The starting design is a nanobody (VHH) that sits against a loop-rich patch of its target, a bacterial cupin type-2 domain-containing protein.

Target sequence: MSSKEHPSVIRPADHAEWRPDKMGKSTLYESPRLLVGLNAFEPGQAHALHAHADLDKVYQVVDGSGTFLLAGRELPMQAGDLLVAPAGVPHGVRNTGAGRLLVLAILAPAP

Starting design: QVQLVESGGGLVQAGGSLRLSCAASGRTDSIFMMGWFRQAPGKEREIVGAIIWKNGETYYADSVRGRVTISRDYAQNTVYLQMNSLKPEDTAVYYCAAVDEGVEVVIESANDYYYWGQGTQVTVSS

Backbone model:
């Protein structure tokens, strides 16, 4: 579903794309100034430590729990928690829990 | 547009130290991140560590954590890899790599780095 010209109410869980072989990734909204997406993690799945040169990223845990990865340290996250990864700061996510983890990702500007 | 030249490799006894250098030239203003990779015979190229050029933040692979330090010299566009407490399993060709921009750069992924040096051999004798 893509309606870039008309606002709509989105329930993130309805748009999660779960994959058996790797983290699922779906886009809820995209413009030059903003990307809103979902990262869906089965137990043990991860988004490896990475960085963006010229954008900030916001993560918010929609459902489940997991671990936010930083260079040299890890931080636990649970539903409702929010974390900002500014430009140039390495970050990643690992589903260290027993259930599914759904994370909202907001990138500004869009990549 | 960016050229990388490694130096400082050689033969060293186990327990010893070695400092590798990587000099960048060309259009270095746009470098976002530089990394050190190594490749032992019969193995795939693997990350040793990386540095975010503008803010100096470093990453180290678990296999070398606590034994290596990456630093930079802005004036000379040079990155250093100081290796201590070297072991025979550290024997490899060490490569400097860089990327000037990218939507997402996975720090451990060699495929995300665009520029590569020729490599410098490090041999650690037992």
């Amino acid at each position: 579903m893509s309606s870039k010209e008309h606002p709509s109410v989105i329930r993130p869980a309805d748009h999660a794309e779960w994959r058996p072989d790797k983290m699922g990734k779906s886009t809820l909204y995209e413009s030059p100034r903003l990307l809103v997406g979902l990262n869906a993690f089965e137990p043990g799945q991860a988004h490896a430590l990475h960085a963006h040169a010229d954008l900030d990223k916001v993560y918010q845990v929609v459902d489940g729990s997991g671990t936010f990865l930083l260079a040299g340290r890890e931080l636990p996250m649970q539903a409702g928690d929010l974390l900002v990864a500014p430009a140039g700061v390495p970050h990643g996510v690992r589903n260290t829990g027993a259930g599914r983890l759904l994370v909202l990702a907001i990138l500004a500007p869009a990549p | 547009q960016v050229q990388l030249v490694e130096s400082g490799g050689g033969l060293v006894q186990a327990g010893g130290s070695l400092r590798l250098s990587c000099a960048a030239s060309g259009r270095t203003d746009s470098i976002f991140m530089m990394g050190w990779f190594r490749q032992a015979p019969g193995k795939e190229r693997e990350i040793v560590g990386a540095i975010i050029w503008k803010n100096g933040e470093t990453y180290y692979a678990d296999s070398v954590r606590g034994r290596v330090t990456i630093s930079r010299d802005y004036a000379q566009n040079t990155v250093y890899l100081q290796m201590n407490s070297l072991k025979p399993e550290d024997t490899a060709v060490y490569y400097c790599a860089a990327v000037d921009e990218g939507v997402e750069v996975v720090i451990e992924s060699a495929n995300d780095y665009y520029y590569w040096g020729q490599g410098t051999q490090v041999t650690v004798s037992s």

Both the structures and the effects of sequence changes come from computational prediction, not measurement. Numbering is sequential along each chain and follows no antibody scheme.

The binder's CDR3 runs alongside a target loop, with V105 and I107 making backbone-to-backbone hydrogen bonds to target A51 and L49, respectively. I107 also rests against target L49 and P90. Binder V103 has a backbone hydrogen bond to target H52 and touches target P111, while binder E104 hydrogen-bonds to target H47 and lies against target H50 and H52. Binder E101 is near the like charge of target D54.

From CDR1, F32 covers target A51, H52, A53 and G88. From CDR2, I52 and E57 meet target P90, and Y59 meets target L49. All substitutions below are in the binder.

## Mutant 1

F32->H with V103->W gives a large predicted loss. No reliable pose emerges, so the new contacts are unknown. Histidine puts a more polar ring where phenylalanine covers target A51, H52, A53 and G88, and tryptophan may be too bulky beside target P111. Either could be responsible.

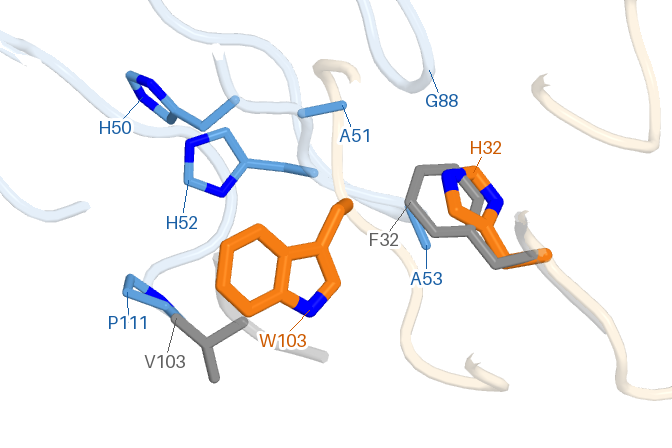
F32->H and V103->W are overlaid on the earlier pose near target A51, H52, A53, G88 and P111, with old side chains gray, new ones orange and target residues blue. Throughout, dashed lines are the polar contacts of just the one model drawn; some don't hold up in repeat predictions, and the text doesn't count them.

## Mutant 2

For F32->L, E104->L and V105->N together, the predicted effect is strongly negative. The binder cannot be placed with confidence. It gives up both the aromatic ring at 32 and the carboxylate that bonds to target H47, plausible costs that cannot be separated from the change at 105.

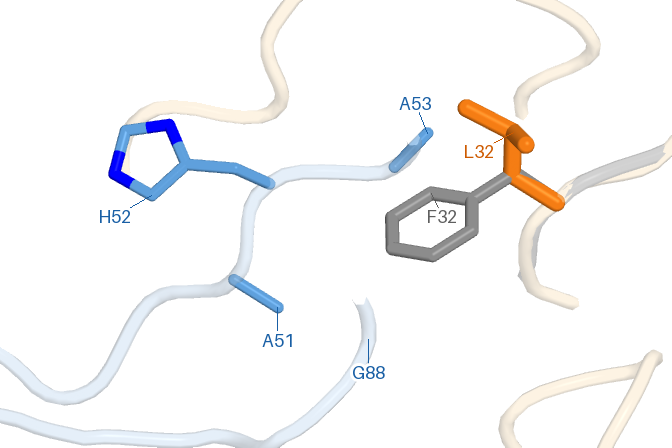
F32->L is laid onto the earlier pose beside target A51, H52, A53 and G88.

## Mutant 3

E57->I alone brings a large predicted gain. Glutamate touches only target P90, whereas isoleucine lies against both V89 and P90. A branched hydrocarbon probably suits these nonpolar target residues better than a charged group that prefers water. This mutant becomes the running best.

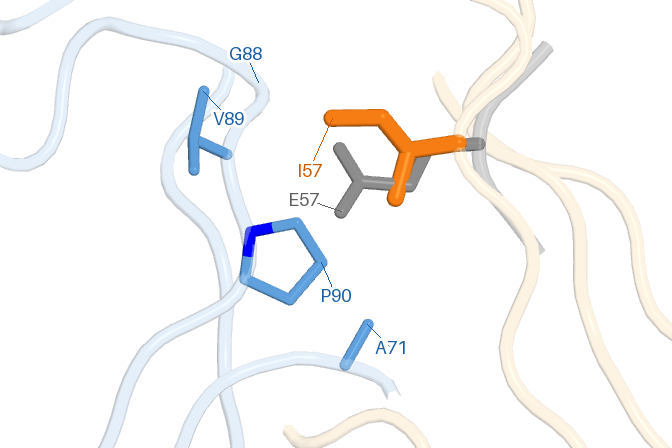
E57->I is shown with target A71, G88, V89 and P90.

## Mutant 4

D100->L produces a predicted loss. Neither side chain has a steady contact with the target, and although neighbouring binder E101 now touches target A53, the contacts do not explain the decline. D100 stays.

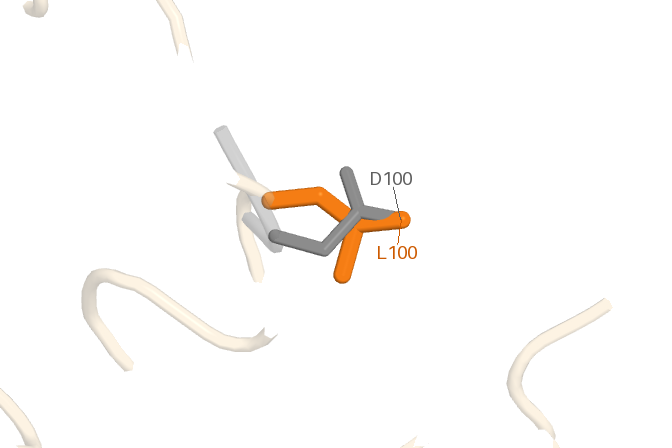
D100->L is shown with no target residue close enough to draw.

## Mutant 5

Pairing F32->Y with I107->N leads to a large predicted loss. With no dependable pose, only chemistry suggests a reason. Tyrosine adds a hydroxyl near target A51, A53 and G88, and asparagine replaces the hydrocarbon against target L49 and P90. Both bring polar groups to largely nonpolar surfaces.

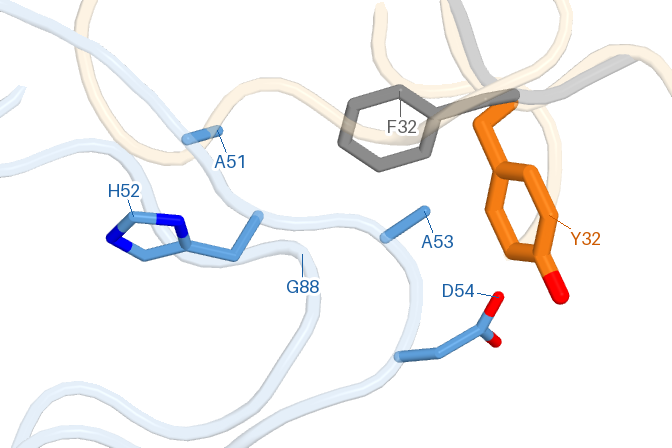
F32->Y is placed on the earlier pose near target A51, H52, A53, D54 and G88.

## Mutant 6

The predicted effect of Y59->H, E101->P and Y114->Q is positive. Histidine keeps tyrosine's contact with target L49. E101 has no steady partner in the running best, but proline rests on target A53, and binder I107 gains a contact with target H50. Position 114 engages the target in neither form.

Proline may stiffen CDR3, and it removes a negative charge that starts out near target D54, but no substitution can be credited separately. All three carry forward.

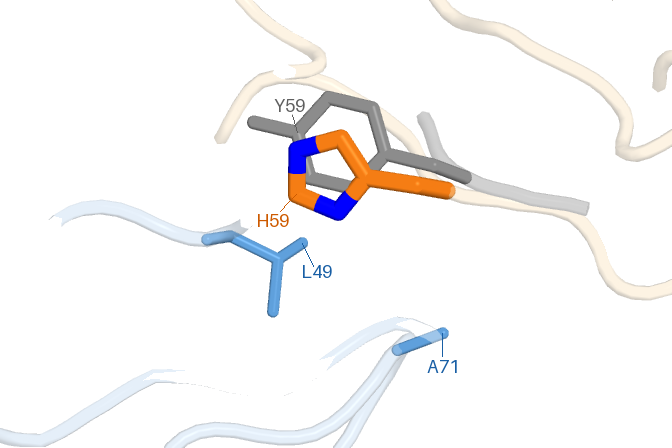
Y59->H is shown beside target L49 and A71.

## Mutant 7

I52->T with P101->V results in a large predicted loss. Binder I52 by now reaches target G88 as well as P90, and the smaller, more polar threonine keeps only P90. Valine at 101 still touches target A53 but lacks proline's backbone constraint. Thinner packing, a looser loop or both may be the cause.

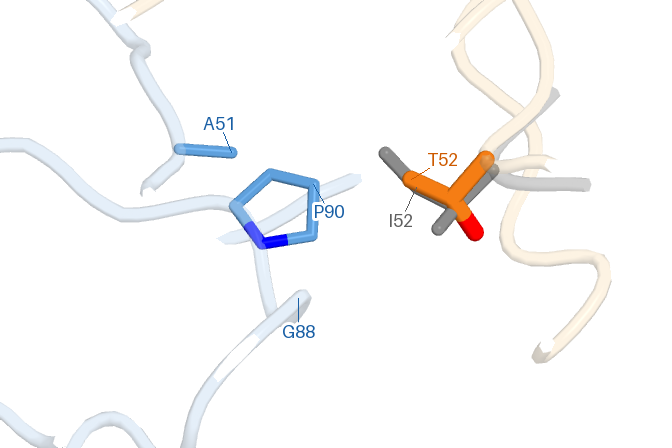
I52->T appears with target A51, G88 and P90.

## Mutant 8

D100->L, now made next to binder P101, has an essentially neutral predicted effect. Again neither residue holds a target contact. The contrast with mutant 4 suggests that the cost of this substitution depends on the surrounding sequence. It is not adopted.

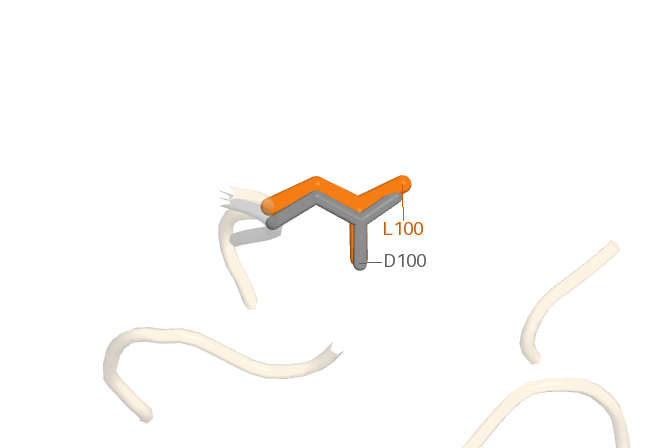
D100->L is drawn without target residues, as none is near enough.

## Mutant 9

Combining M33->L, I57->S and H59->Y gives a large predicted loss. Serine only grazes target P90, where isoleucine covers V89 and P90. Tyrosine still meets target L49, position 33 has no steady contact either way, and binder I107 loses target H50. The shrunken side chain at 57 is a likely contributor, in line with mutant 3, though it is not isolated here.

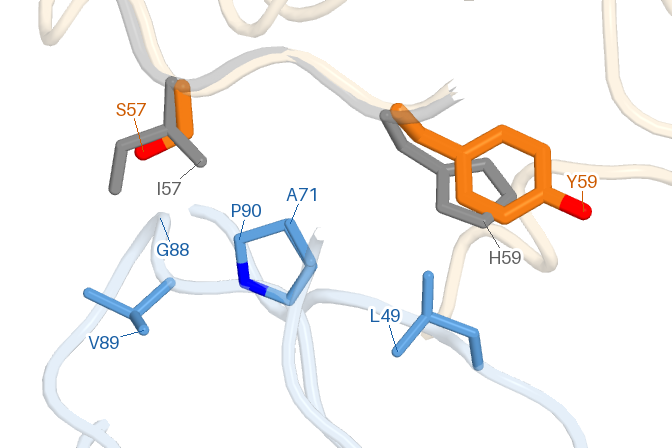
I57->S and H59->Y are shown with target L49, A71, G88, V89 and P90.

## Mutant 10

D29->S and M33->I together yield a predicted gain. Neither CDR1 position touches the target consistently, before or after, so the contacts offer no explanation. An indirect effect on the loop that presents binder F32 is possible. Both substitutions join the running best.

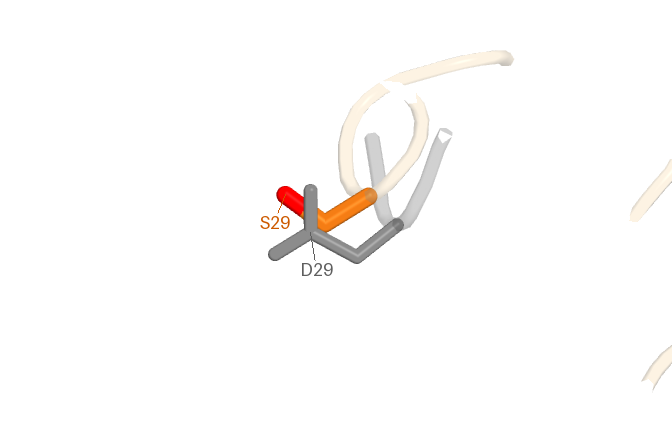
D29->S is shown with no target residue in drawing range.

## Mutant 11

With T58->I, V106->H and I107->Y, the predicted effect is sharply negative. Position 58 still just brushes target A71. Histidine at 106 makes fuller contact with target A48 and H50 than valine does. Tyrosine at 107 stays against target L49 and P90 but loses target H50 and the backbone hydrogen bond to L49. The larger side chains may push CDR3 out of alignment with the target loop.

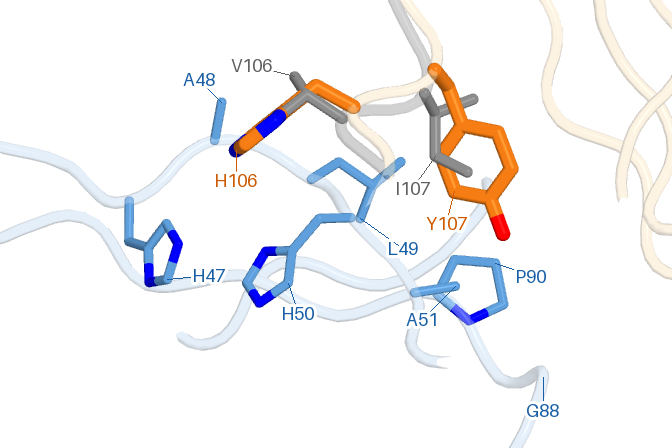
I107->Y and V106->H are shown along target H47 to A51, with G88 and P90.

## Mutant 12

N55->S plus I57->T comes out as a predicted loss. In the running best, N55 hydrogen-bonds to the backbone of target G88, but the shorter serine finds no steady partner. Threonine at 57 leaves target V89 and P90 and only skims target A71, while binder I52 loses target G88. CDR2 appears to loosen across this patch.

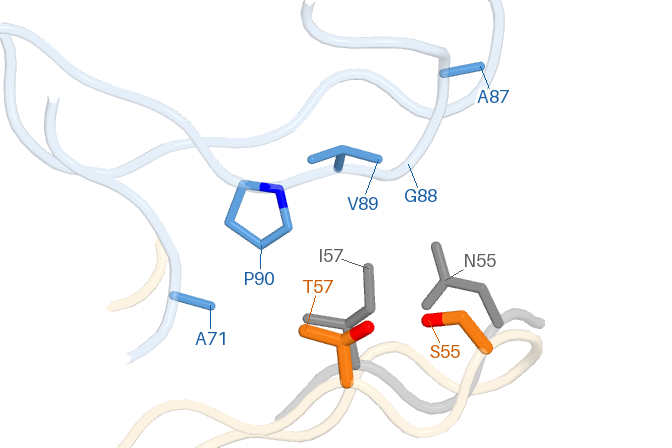
I57->T and N55->S are drawn with target A71 and A87 to P90.

## Mutant 13

I52->P, I57->P and T58->I cause a large predicted loss. Position 52 loses its target contacts, 57 trades target V89 and P90 for A71, and 58 remains marginal. Binder N55 lets go of target G88, as does binder P101 of target A53.

Binder H59 now touches target A71 and binder G102 forms a backbone hydrogen bond with target A53, but these do not compensate. The two prolines probably reshape CDR2 and shift the binder's seating.

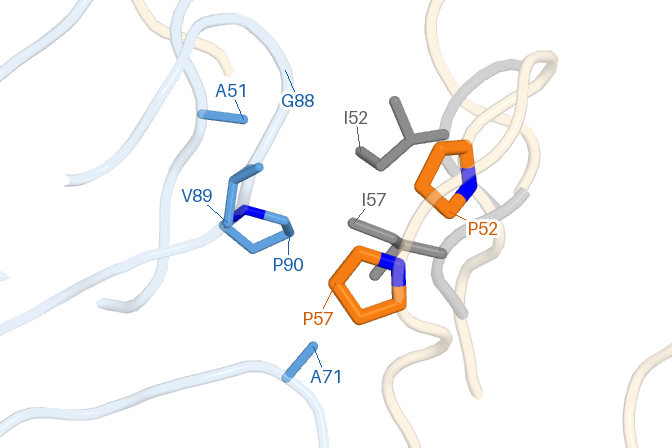
I57->P and I52->P appear with target A51, A71, G88, V89 and P90.

## Mutant 14

I52->V with N55->K leaves the prediction about level. Valine keeps both target G88 and P90, unlike the similarly sized threonine of mutant 7, which suggests that nonpolar character matters more here than exact size. Lysine gives up the hydrogen bond but lies against target G88 and V89, perhaps an even trade. The running best keeps I52 and N55.

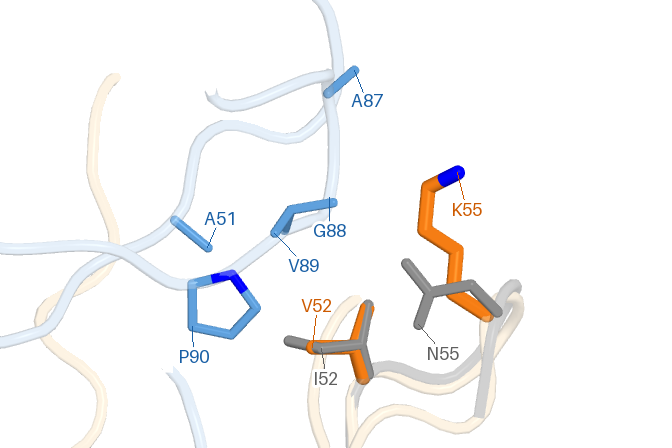
I52->V and N55->K are shown near target A51 and A87 to P90.

## Mutant 15

The combination F32->H, I52->Y and E104->W has a strongly negative predicted effect. The pose is too uncertain to read. Three established contacts change at once: the ring over target A51 to A53 becomes more polar, a bulkier residue replaces the isoleucine at target G88 and P90, and target H47 loses its carboxylate partner.

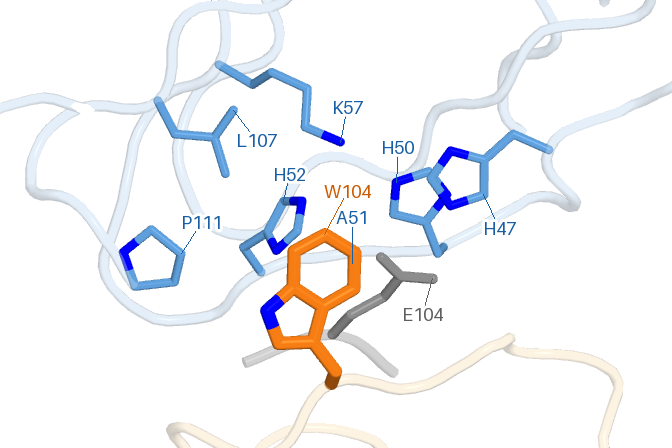
E104->W is overlaid on the earlier pose among target residues including H47, H50, H52 and P111.

## Mutant 16

E104->L together with I107->R shows a large predicted loss. Again there is no trustworthy pose. Leucine's side chain cannot hydrogen-bond to target H47, and arginine brings a charge to the position that covers nonpolar target L49 and P90. Each plausibly mismatches its site, though their shares are unknown.

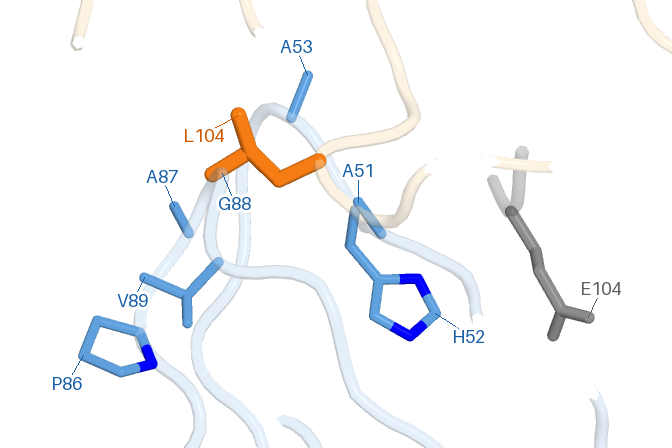
E104->L is laid onto the earlier pose, with target A51 to A53 and P86 to V89 drawn.

## Mutant 17

V103->G makes no appreciable predicted difference. Valine's backbone hydrogen bond to target H52 and its contact with target P111 disappear, leaving glycine in faint contact with target A51 and H52. Those interactions seem to contribute little on balance. V103 is retained.

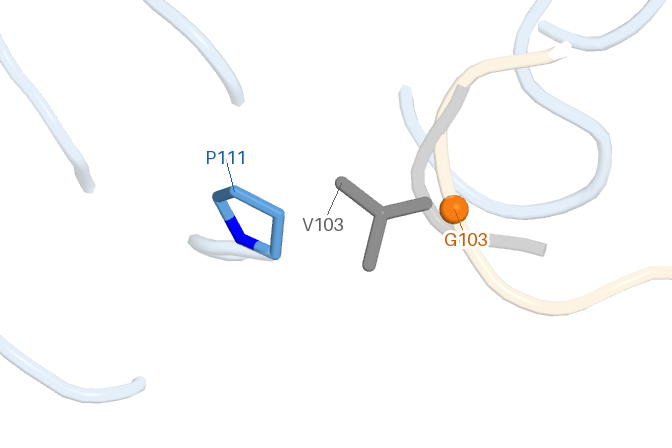
V103->G is shown next to target P111.

## Mutant 18

F32->Q on its own gives a large predicted loss. Phenylalanine spans target A51, H52, A53 and G88, whereas glutamine keeps only A53. A flexible polar chain seems a poor replacement for a broad nonpolar ring. The earlier losses with histidine, leucine and tyrosine here are consistent with a preference for phenylalanine, although each comes with other substitutions.

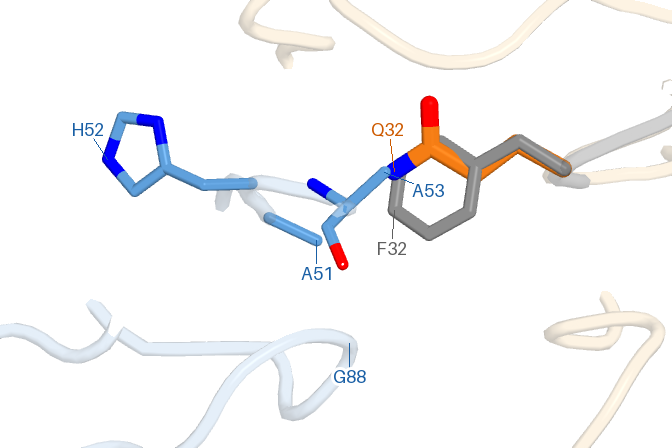
F32->Q is shown with target A51, H52, A53 and G88.

## The overall best and what this target wants

The best design is mutant 10, a large predicted gain over the start, with a confidently modelled interface. It carries D29->S, M33->I, E57->I, Y59->H, E101->P and Y114->Q.

Final design: QVQLVESGGGLVQAGGSLRLSCAASGRTSSIFIMGWFRQAPGKEREIVGAIIWKNGITHYADSVRGRVTISRDYAQNTVYLQMNSLKPEDTAVYYCAAVDPGVEVVIESANDYQYWGQGTQVTVSS

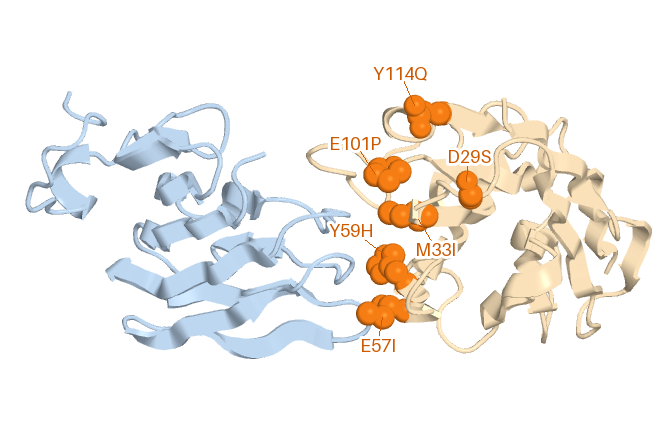
The whole final complex is shown with the target pale blue, the binder pale orange and the side chains that differ from the start as orange spheres.

The predictions favor nonpolar cover over the target's A51 to A53 and G88 to P90 loop segments. The clearest evidence, from single substitutions, supports phenylalanine at binder position 32 and isoleucine at 57. Position 52 appears to suit a branched hydrocarbon, either isoleucine or valine, while 55 can meet target G88 through asparagine's hydrogen bond or lysine's packing.

In CDR3, the favored designs keep V105 and I107 paired with the backbone of target A51 and L49, an aliphatic side chain at 107, and glutamate at 104 among target H47, H50 and H52. These preferences rest on combined substitutions and are less certain. The same holds for binder P101 against target A53 and binder H59 against target L49. The side chain at binder 103 appears dispensable.

The predictions argue against polar replacements at binder 32, 52, 57 and 107, prolines at 52 and 57, added bulk at 106 and 107 together, and hydrophobic replacements for E104. They favor keeping the nonpolar packing and backbone pairing intact over adding contacts at their expense.